The target was a 23S rRNA (pseudouridine1915-N3)-methyltransferase from Clostridiaceae: MNQNFEVRIIAVGKLKESYLREAEDKLSTLLRKKVKLTLWEVPDEKTKEGASEKEIEKVKTLEGKKMLKHFLPSGKIVAMDLRGKKLKSGEFKRMIKKFSEEETAVQFVIGGSLGLSEEILSMAHQKISFGEMTYPHQLFRIMLLEELVKIEDRV

The starting binder was an antibody Fv: VH: QVQLQQSGAELMNPGASVKISCKSTGYTSNAPWLEWVKQRPGHGLEWMGEIFLKNGLINHNEKFKGKAIFTADASSNTAYMELSSLTSEDSAVYYCARSWNPFILALDYWGQGTLVTVSA VL: DVLMTQTPLSLPVSLGDQASISCRSSQTLDEDDDDINLEWYLQKPGQSPKLLIYKVSYRASGVPDRVSGSGSGTDFTLKISRVEAEDLGVYYCFQTDDDPNTFGGGTKLEIK

Structure prediction before any mutation:
């Protein structure tokens, strides 16, 4: 990885806790020493308590459209999805190194509390999961940055 | 080969309503946003709004709220726009457009246009 | 609404000339100038519009290298380095960053 390779992270919603924002800032600073990092935070759509399945799908569609505005014209798209492929840290590192050799960018998309729209998922080149446990969506951003920062320049 | 085929020209009386269609044909599995654009004779392009074909979600240009009603039939890949209470200002060519590029929303596919003429 | 102002309204040229068309927005389209959804379209007489440029500077498929876009802030430019007959028509800029989406008023590129 190098400064000519862009890592773009497109995430729905704010980090609500100050300690999460501080962690994101620190990890982002470390990662920017290795790559061009661009982080886009799009507003989440409000969802009424007891929303129907149709209302939820429309919220995810609107969130997805906001994310699409920030997609790069080229580069791999990786969706963070619970039903995605569960990668070990070594597999994740090899995937990112391969992308950095073959592409100018990789784009990570992280949905809000309701998940990603079907449209966004259908565009992803890879769907990955950081395990079988259900995590709050805000933590995926931090875990992703941590895994990216851990990538060594050797291998 | 993606194509957008619009319904034919309409000659209408003032006060009437008209419904025009836009059918997507060719190889496409995505259900992106479909845009409606108005062009009056001698005028430029004006964005009217959009509909997500799969679930019917609509974003209007506020200017056309109440004038234009967007609907869609996902099973036939067809969008519709109904114009109500027609006046001479509604005489225009109406285009549908959509994006095929999975990375952007730019409008790289356009229908041929539908001429609506409202008689005096 | 964001007003998109194009200048000039008409641009007469000779074939082979360089052409430059300006589009100015009434407000900044994106808080960060690095990711602006500003597009350019060409409409030839009797035809539907055709996408030329998206995200300020990226050429659509099939658009020749002589057509380029640039800009930041509120000022955007479309340039054609050597005008050919197929470049003649009306050019529109289009922004999709702020609701509602808005077109510029158009610039007619025509032969002197």
């Amino acid at each position: 990885m190098n400064q000519n390779f862009e890592v773009r992270i497109i995430a729905v919603g704010k980090l609500k806790e100050s300690y999460l924002r501080e962690a994101e800032d620190k990890l982002s600073t470390l990662l920017r020493k290795k790559v061009k990092l661009t982080l886009w935070e799009v507003p989440d759509e409000k969802t009424k308590e007891g929303a129907s399945e149709k209302e939820i799908e429309k919220v995810k569609t609107l969130e997805g459209k906001k994310m699409l505005k920030h997609f790069l014209p080229s580069g791999k798209i990786v969706a963070m999805d619970l039903r995605g492929k569960k990668l070990k840290s070594g597999e994740f590192k090899r995937m990112i190194k391969k992308f950095s050799e073959e592409e100018t960018a990789v784009q990570f998309v992280i949905g809000g509390s309701l998940g990603l729209s079907e449209e966004i998922l259908s565009m992803a080149h890879q769907k990955i999961s950081f395990g079988e446990m259900t995590y709050p969506h805000q933590l995926f951003r931090i875990m992703l940055l941590e895994e990216l920062v851990k990538i060594e320049d050797r291998v | 080969q993606v194509q957008l085929q619009q319904s034919g020209a309409e000659l209408m009386n003032p006060g009437a309503s008209v419904k025009i269609s836009c059918k997507s044909t060719g190889y496409t599995s995505n259900a992106p946003w479909l845009e409606w654009v108005k062009q009056r004779p001698g005028h430029g392009l004006e964005w009217m709004g959009e509909i997500f074909l799969k679930n019917g979600l609509i974003n209007h240009n506020e200017k056309f709220k109440g004038k234009a009603i967007f609907t869609a039939d996902a099973s036939s890949n067809t969008a519709y726009m109904e114009l109500s209470s027609l006046t001479s200002e509604d005489s225009a060519v109406y285009y549908c457009a959509r994006s095929w590029n999975p990375f952007i929303l730019a409008l790289d596919y356009w229908g041929q246009g539908t001429l609506v003429t409202v008689s005096a | 609404d964001v007003l998109m102002t194009q200048t000039p309204l008409s641009l007469p040229v000779s074939l082979g000339d360089q052409a430059s068309i300006s589009c100015r927005s009434s407000q900044t389209l994106d808080e960060d100038d690095d990711d602006i959804n500003l597009e350019w379209y060409l409409q030839k007489p009797g035809q539907s519009p055709k996408l030329l440029i998206y995200k300020v500077s990226y050429r659509a498929s099939g658009v020749p290298d002589r057509v380029s876009g640039s800009g930041s802030g509120t000022d955007f430019t479309l340039k054609i380095s050597r005008v050919e007959a197929e470049d003649l028509g009306v050019y529109y800029c289009f922004q999709t960053d702020d609701d509602p989406n808005t077109f510029g008023g158009g610039t007619k590129l025509e032969i002197k």

The site spanned a helical stretch from K54 to H70, the loop F71 to P73, a helix bearing E118, E119 and M123, and strands carrying E6, R8, K36, W40 and I77. Numbering runs sequentially along each chain; binder residues are marked heavy or light, and all others are the target's. Every complex was modeled, so the binding outcomes are predictions, not measurements.

We begin with heavy N30V + light Y58R. The asparagine had grazed S122, and the tyrosine had rested on P73. Predicted affinity fell. Arginine still reached P73, perhaps a poorer partner for proline than an aromatic ring, and light N37 lost its hydrogen bond to the K69 backbone.

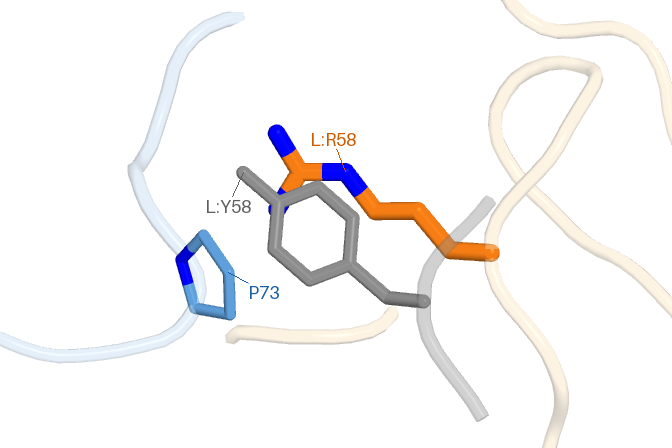
Light Y58R beside P73, with the old side chain gray, the new one orange and target residues blue. Only one of the repeated predictions is pictured each time, with dashes for its possible hydrogen bonds; the discussion ignores those that don't recur across predictions.

In heavy F103S + light Y58I + light T96D, the original residues had touched I77, P73 and, through the backbone, K69, respectively. The combination was predicted to be damaging. Both light contacts survived, but serine met F71 instead of I77, probably too small for that hydrophobic patch.

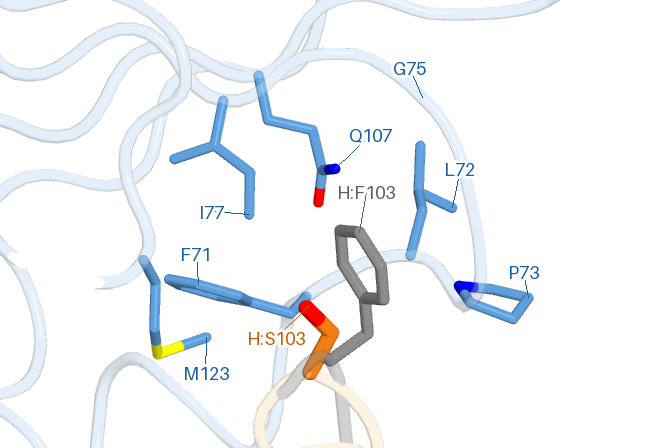
Heavy F103S near F71, P73 and I77.

Next came light D34R + D35T + Y54F. Light D34 had no steady partner, light D35 had engaged R8, W40 and H70, and light Y54 had lain against P73. Predicted binding was stronger, and this became the parent sequence. Arginine formed a salt bridge with E6 and leaned on L72, plausibly offsetting its closeness to positive R8 and K36. Threonine stayed on H70, while phenylalanine left P73.

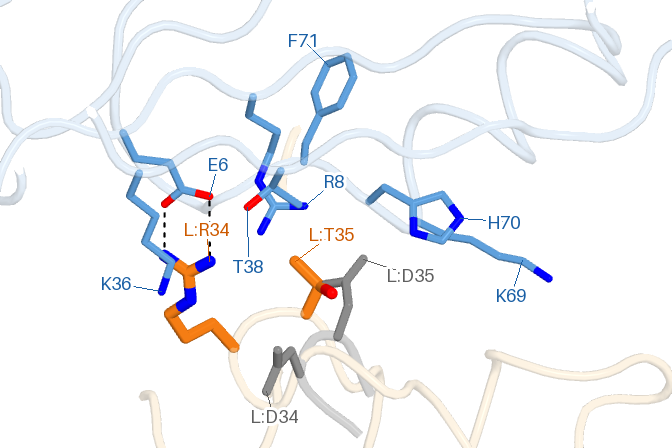
Light D35T and D34R near E6, R8, K36 and H70.

Heavy N55Y + L105Q replaced a hydrogen bond donor or acceptor at T61 and a leucine against L68. Predicted affinity rose, and both mutations were carried forward. Tyrosine spread across K54, E57 and K58, and glutamine added a hydrogen bond to the L68 backbone while still packing there. Together these may have outweighed lost light-chain bonds to K69.

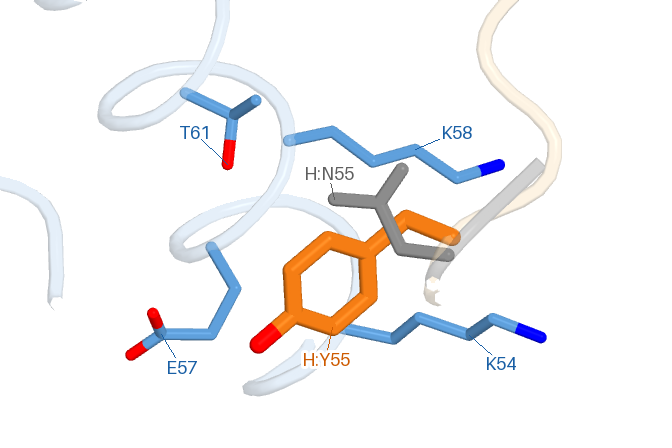
Heavy N55Y among K54, E57, K58 and T61.

With heavy E50Y + heavy F52H + light D30F, the step altered a salt bridge to K65, a ring on T61 and an aspartate skimming W40 and K69. Predicted affinity decreased. The new rings touched K65, T61 and H70, respectively, but tyrosine could not balance the lysine's charge, a likely cost.

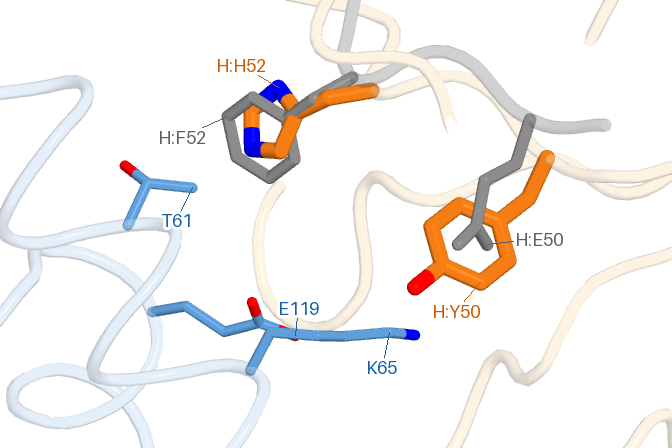
Heavy F52H and E50Y near T61, K65 and E119.

Heavy L57V + light E31R + light R34E changed a leucine on K58, T61 and L62, an unengaged glutamate, and the arginine paired with E6. This was predicted to be neutral, so the parent stayed. Valine kept the leucine's partners, and the new arginine found W40. Light E34 bridged to R8 and K36 but neared E6, suggesting this mixed patch accommodates either charge.

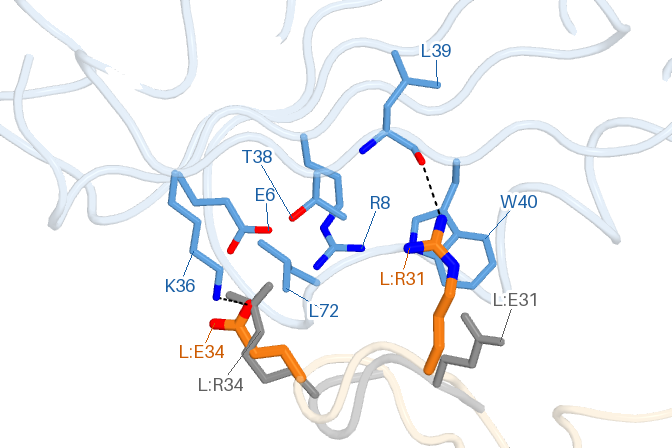
Light R34E and E31R near E6, R8, K36 and W40.

Then heavy Q105L + light R34W exchanged the glutamine bonded to L68 and the arginine at E6 and L72. Predicted affinity fell sharply. Leucine packed without the hydrogen bond, tryptophan turned to W40, and light D32 lost its salt bridge to R8. Shedding these polar links together may explain the drop.

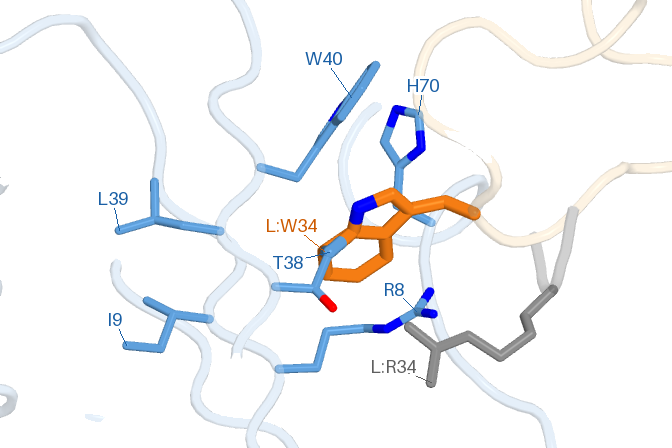
Light R34W near R8, W40 and H70, with the old binder laid onto the new pose.

In heavy Y55N + heavy P102L + light R34N, the tyrosine had covered K54, E57 and K58, the proline M123, and the arginine E6 and L72. Predicted affinity hardly moved. Heavy N55 bonded to T61 again, leucine held M123, and light N34 only brushed the target. Neither the tyrosine nor the arginine seemed indispensable.

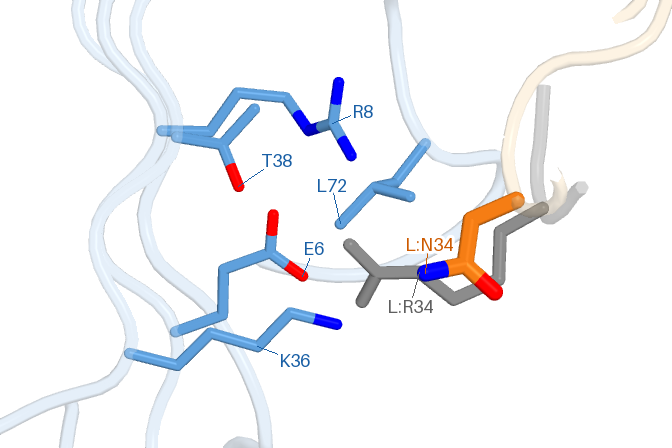
Light R34N near E6, R8, K36 and L72.

Heavy F103L + light R34D + light T35S involved a ring on P73, I77 and M123, that same arginine, and a threonine on H70 and L72. The step was predicted to be tolerated, without displacing the parent. Leucine fitted against F71, I77 and M123, aspartate paired with K36, and serine bonded to the K69 backbone, apparently an even trade.

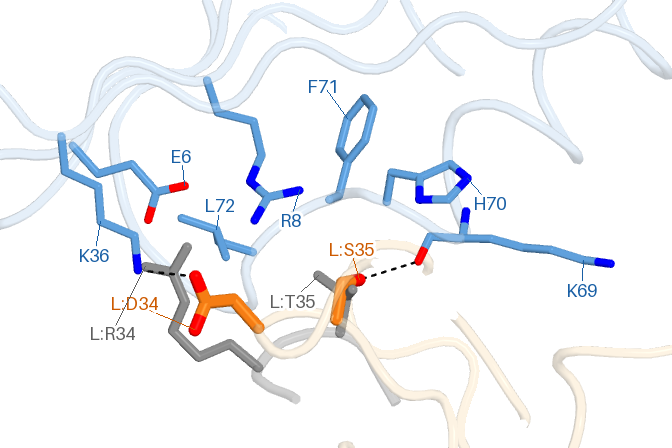
Light R34D and T35S near E6, K36, K69 and H70.

Heavy P32G + heavy F103L + light D32E took up that ring again, along with a proline grazing E119 and an aspartate bridged to R8. The set was predicted to be advantageous and became the parent sequence. Glycine and glutamate kept their predecessors' contacts, leucine traded P73 for F71, heavy P102 reached L68, and light F54 regained P73. Better hydrophobic packing may have helped, though no single mutation can be credited.

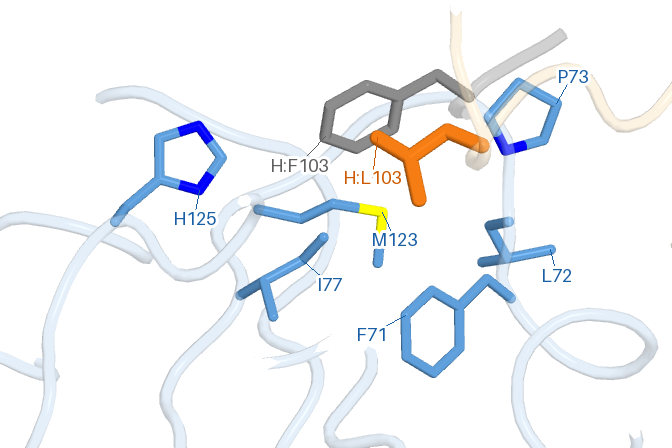
Heavy F103L among F71, P73, I77 and M123.

Light E32Y + N37E changed the residues bound to R8 and the K69 backbone. Predicted binding was much weaker. Tyrosine lay on W40 and glutamate against K69, with neither the salt bridge nor the hydrogen bond. Unlike asparagine, glutamate has no side-chain amide to donate such a bond, which may have mattered.

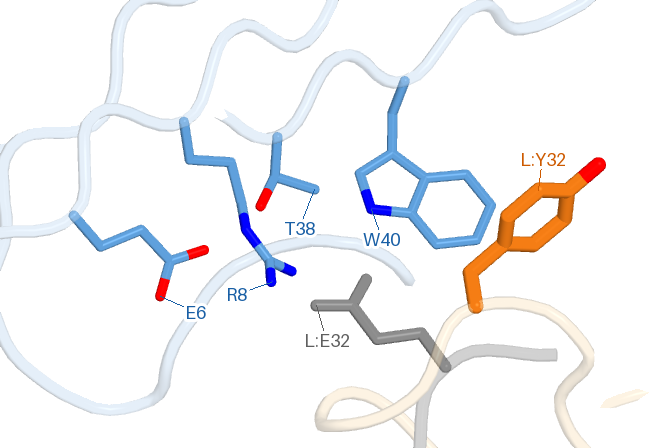
Light E32Y near E6, R8 and W40.

For light E32D + D33P + F54Y, the starting points were the R8 salt bridge, an unengaged aspartate and a ring on P73. Predicted affinity held level, and the parent remained. The new aspartate still paired with R8, tyrosine still covered P73 and proline found no steady partner, so little had evidently changed.

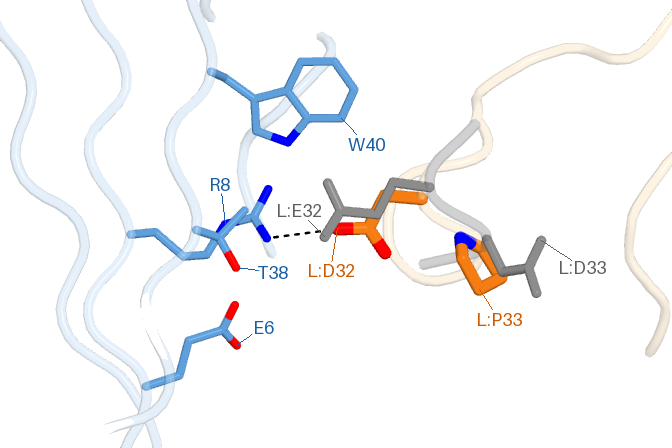
Light E32D and D33P near E6, R8 and W40.

Light R34M + T35A + N37D altered contacts with E6 and L72, with H70, and with the K69 backbone. This was predicted to be strongly deleterious. Methionine shifted to H70, and alanine merely skimmed K69. Aspartate gained a salt bridge to K69, which apparently could not make up for the loop's lost contacts.

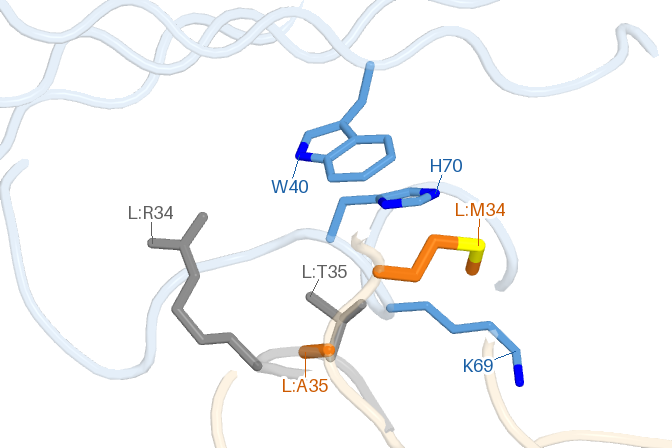
Light R34M and T35A near W40, K69 and H70, with the old binder laid onto the new pose.

In heavy L103F + light T35L + light D97E, the leucine had touched F71, I77 and M123, the threonine H70, and the aspartate, faintly, K69. Predicted affinity decreased. Phenylalanine settled on P73, I77 and H125, light L35 moved to L72, and light E97 made a backbone bond to K69. The added bulk may have disturbed neighbors, since heavy P102 left L68 and E119, and light R34 left E6.

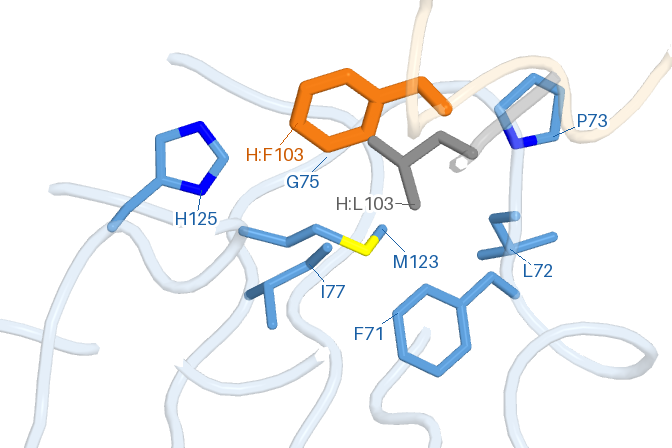
Heavy L103F among F71, P73, I77, M123 and H125.

Heavy N59Q + P102T + Q105W replaced an asparagine grazing K65, a proline on L68 and E119, and a glutamine on L68. Predicted binding was weaker. The new glutamine remained peripheral and threonine met M123. Tryptophan spanned L68, F71 and M123, possibly crowding heavy L103, which lost F71.

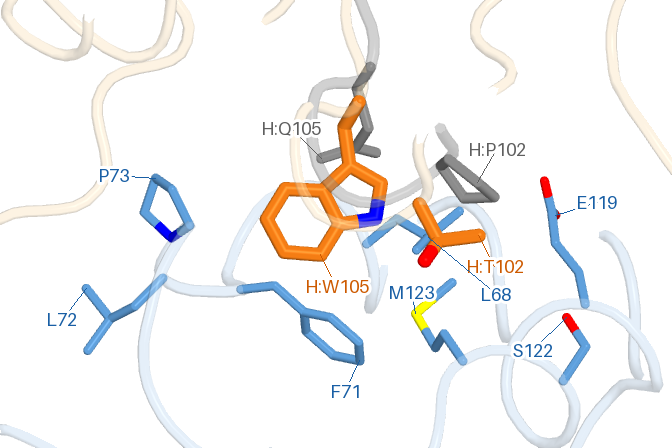
Heavy Q105W and P102T near L68, F71, E119 and M123.

Light E32D + N101Y paired a mutation at the R8 salt bridge with one at an asparagine lacking steady contact. The pair was predicted to be neutral and was not kept. Aspartate retained R8 and touched W40, again suggesting either acid serves. Tyrosine's new hydrogen bond to K65 brought no evident benefit.

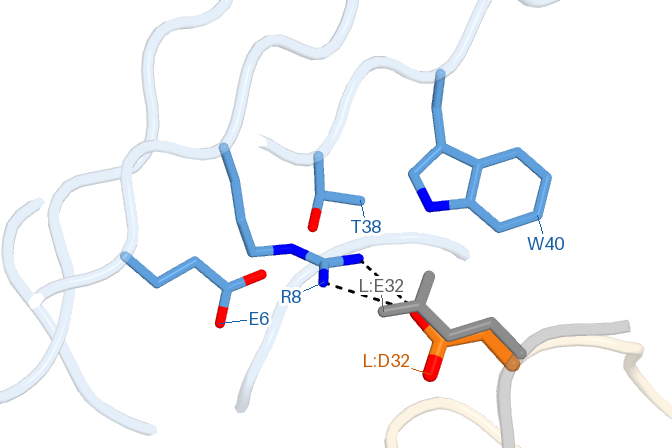
Light E32D near E6, R8 and W40.

Heavy F52L + heavy L57I + light N37K changed the ring on T61, the leucine on K58, T61 and L62, and the asparagine bonded to K69. Predicted affinity fell steeply. The variant could not be placed reliably on the target, so contacts offer no explanation, though lysine near K69 might have been repelled.

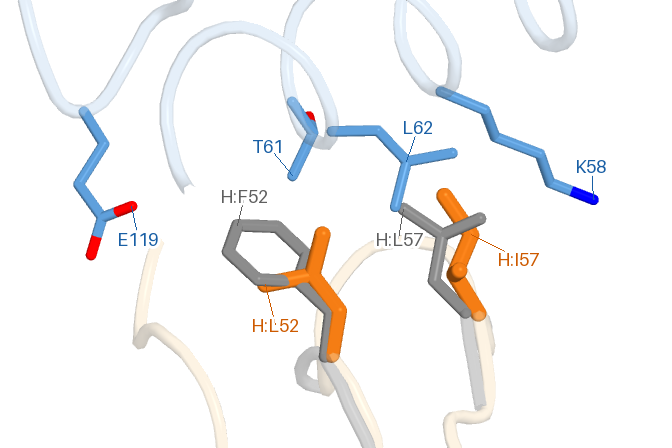
Heavy L57I and F52L near K58, T61, L62 and E119, with the variant laid onto the earlier design's pose.

The best design overall carried heavy P32G + N55Y + F103L + L105Q and light D32E + D34R + D35T + Y54F. Its interface was modeled with confidence, and its predicted binding was far stronger than at the start: VH: QVQLQQSGAELMNPGASVKISCKSTGYTSNAGWLEWVKQRPGHGLEWMGEIFLKYGLINHNEKFKGKAIFTADASSNTAYMELSSLTSEDSAVYYCARSWNPLIQALDYWGQGTLVTVSA VL: DVLMTQTPLSLPVSLGDQASISCRSSQTLDEEDRTINLEWYLQKPGQSPKLLIFKVSYRASGVPDRVSGSGSGTDFTLKISRVEAEDLGVYYCFQTDDDPNTFGGGTKLEIK

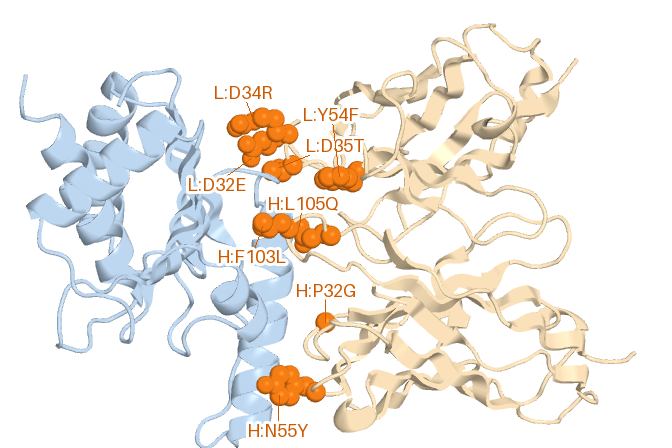
The final complex, target pale blue and binder pale orange, with side chains that differ from the start as orange spheres.

So what does this target want? Mutations always came in groups, so each preference is an inference. On the heavy chain, the predictions favor an acid at 50 for K65, with heavy W33, F52 and a branched aliphatic residue at 57 covering the adjoining helix. They favor leucine at heavy 103 for F71, I77 and M123, and glutamine at heavy 105 against L68.

On the light chain, they favor either acid at 32 for R8, a charged or polar residue at 34, threonine or serine at 35 beside H70, asparagine at 37 for the K69 backbone, and aromatic rings at 54 and 58 by P73. They argue against a charge at light 37, hydrophobic residues at light 34, serine at heavy 103, tryptophan at heavy 105, and trading the salt bridges to R8 or K65 for aromatic packing.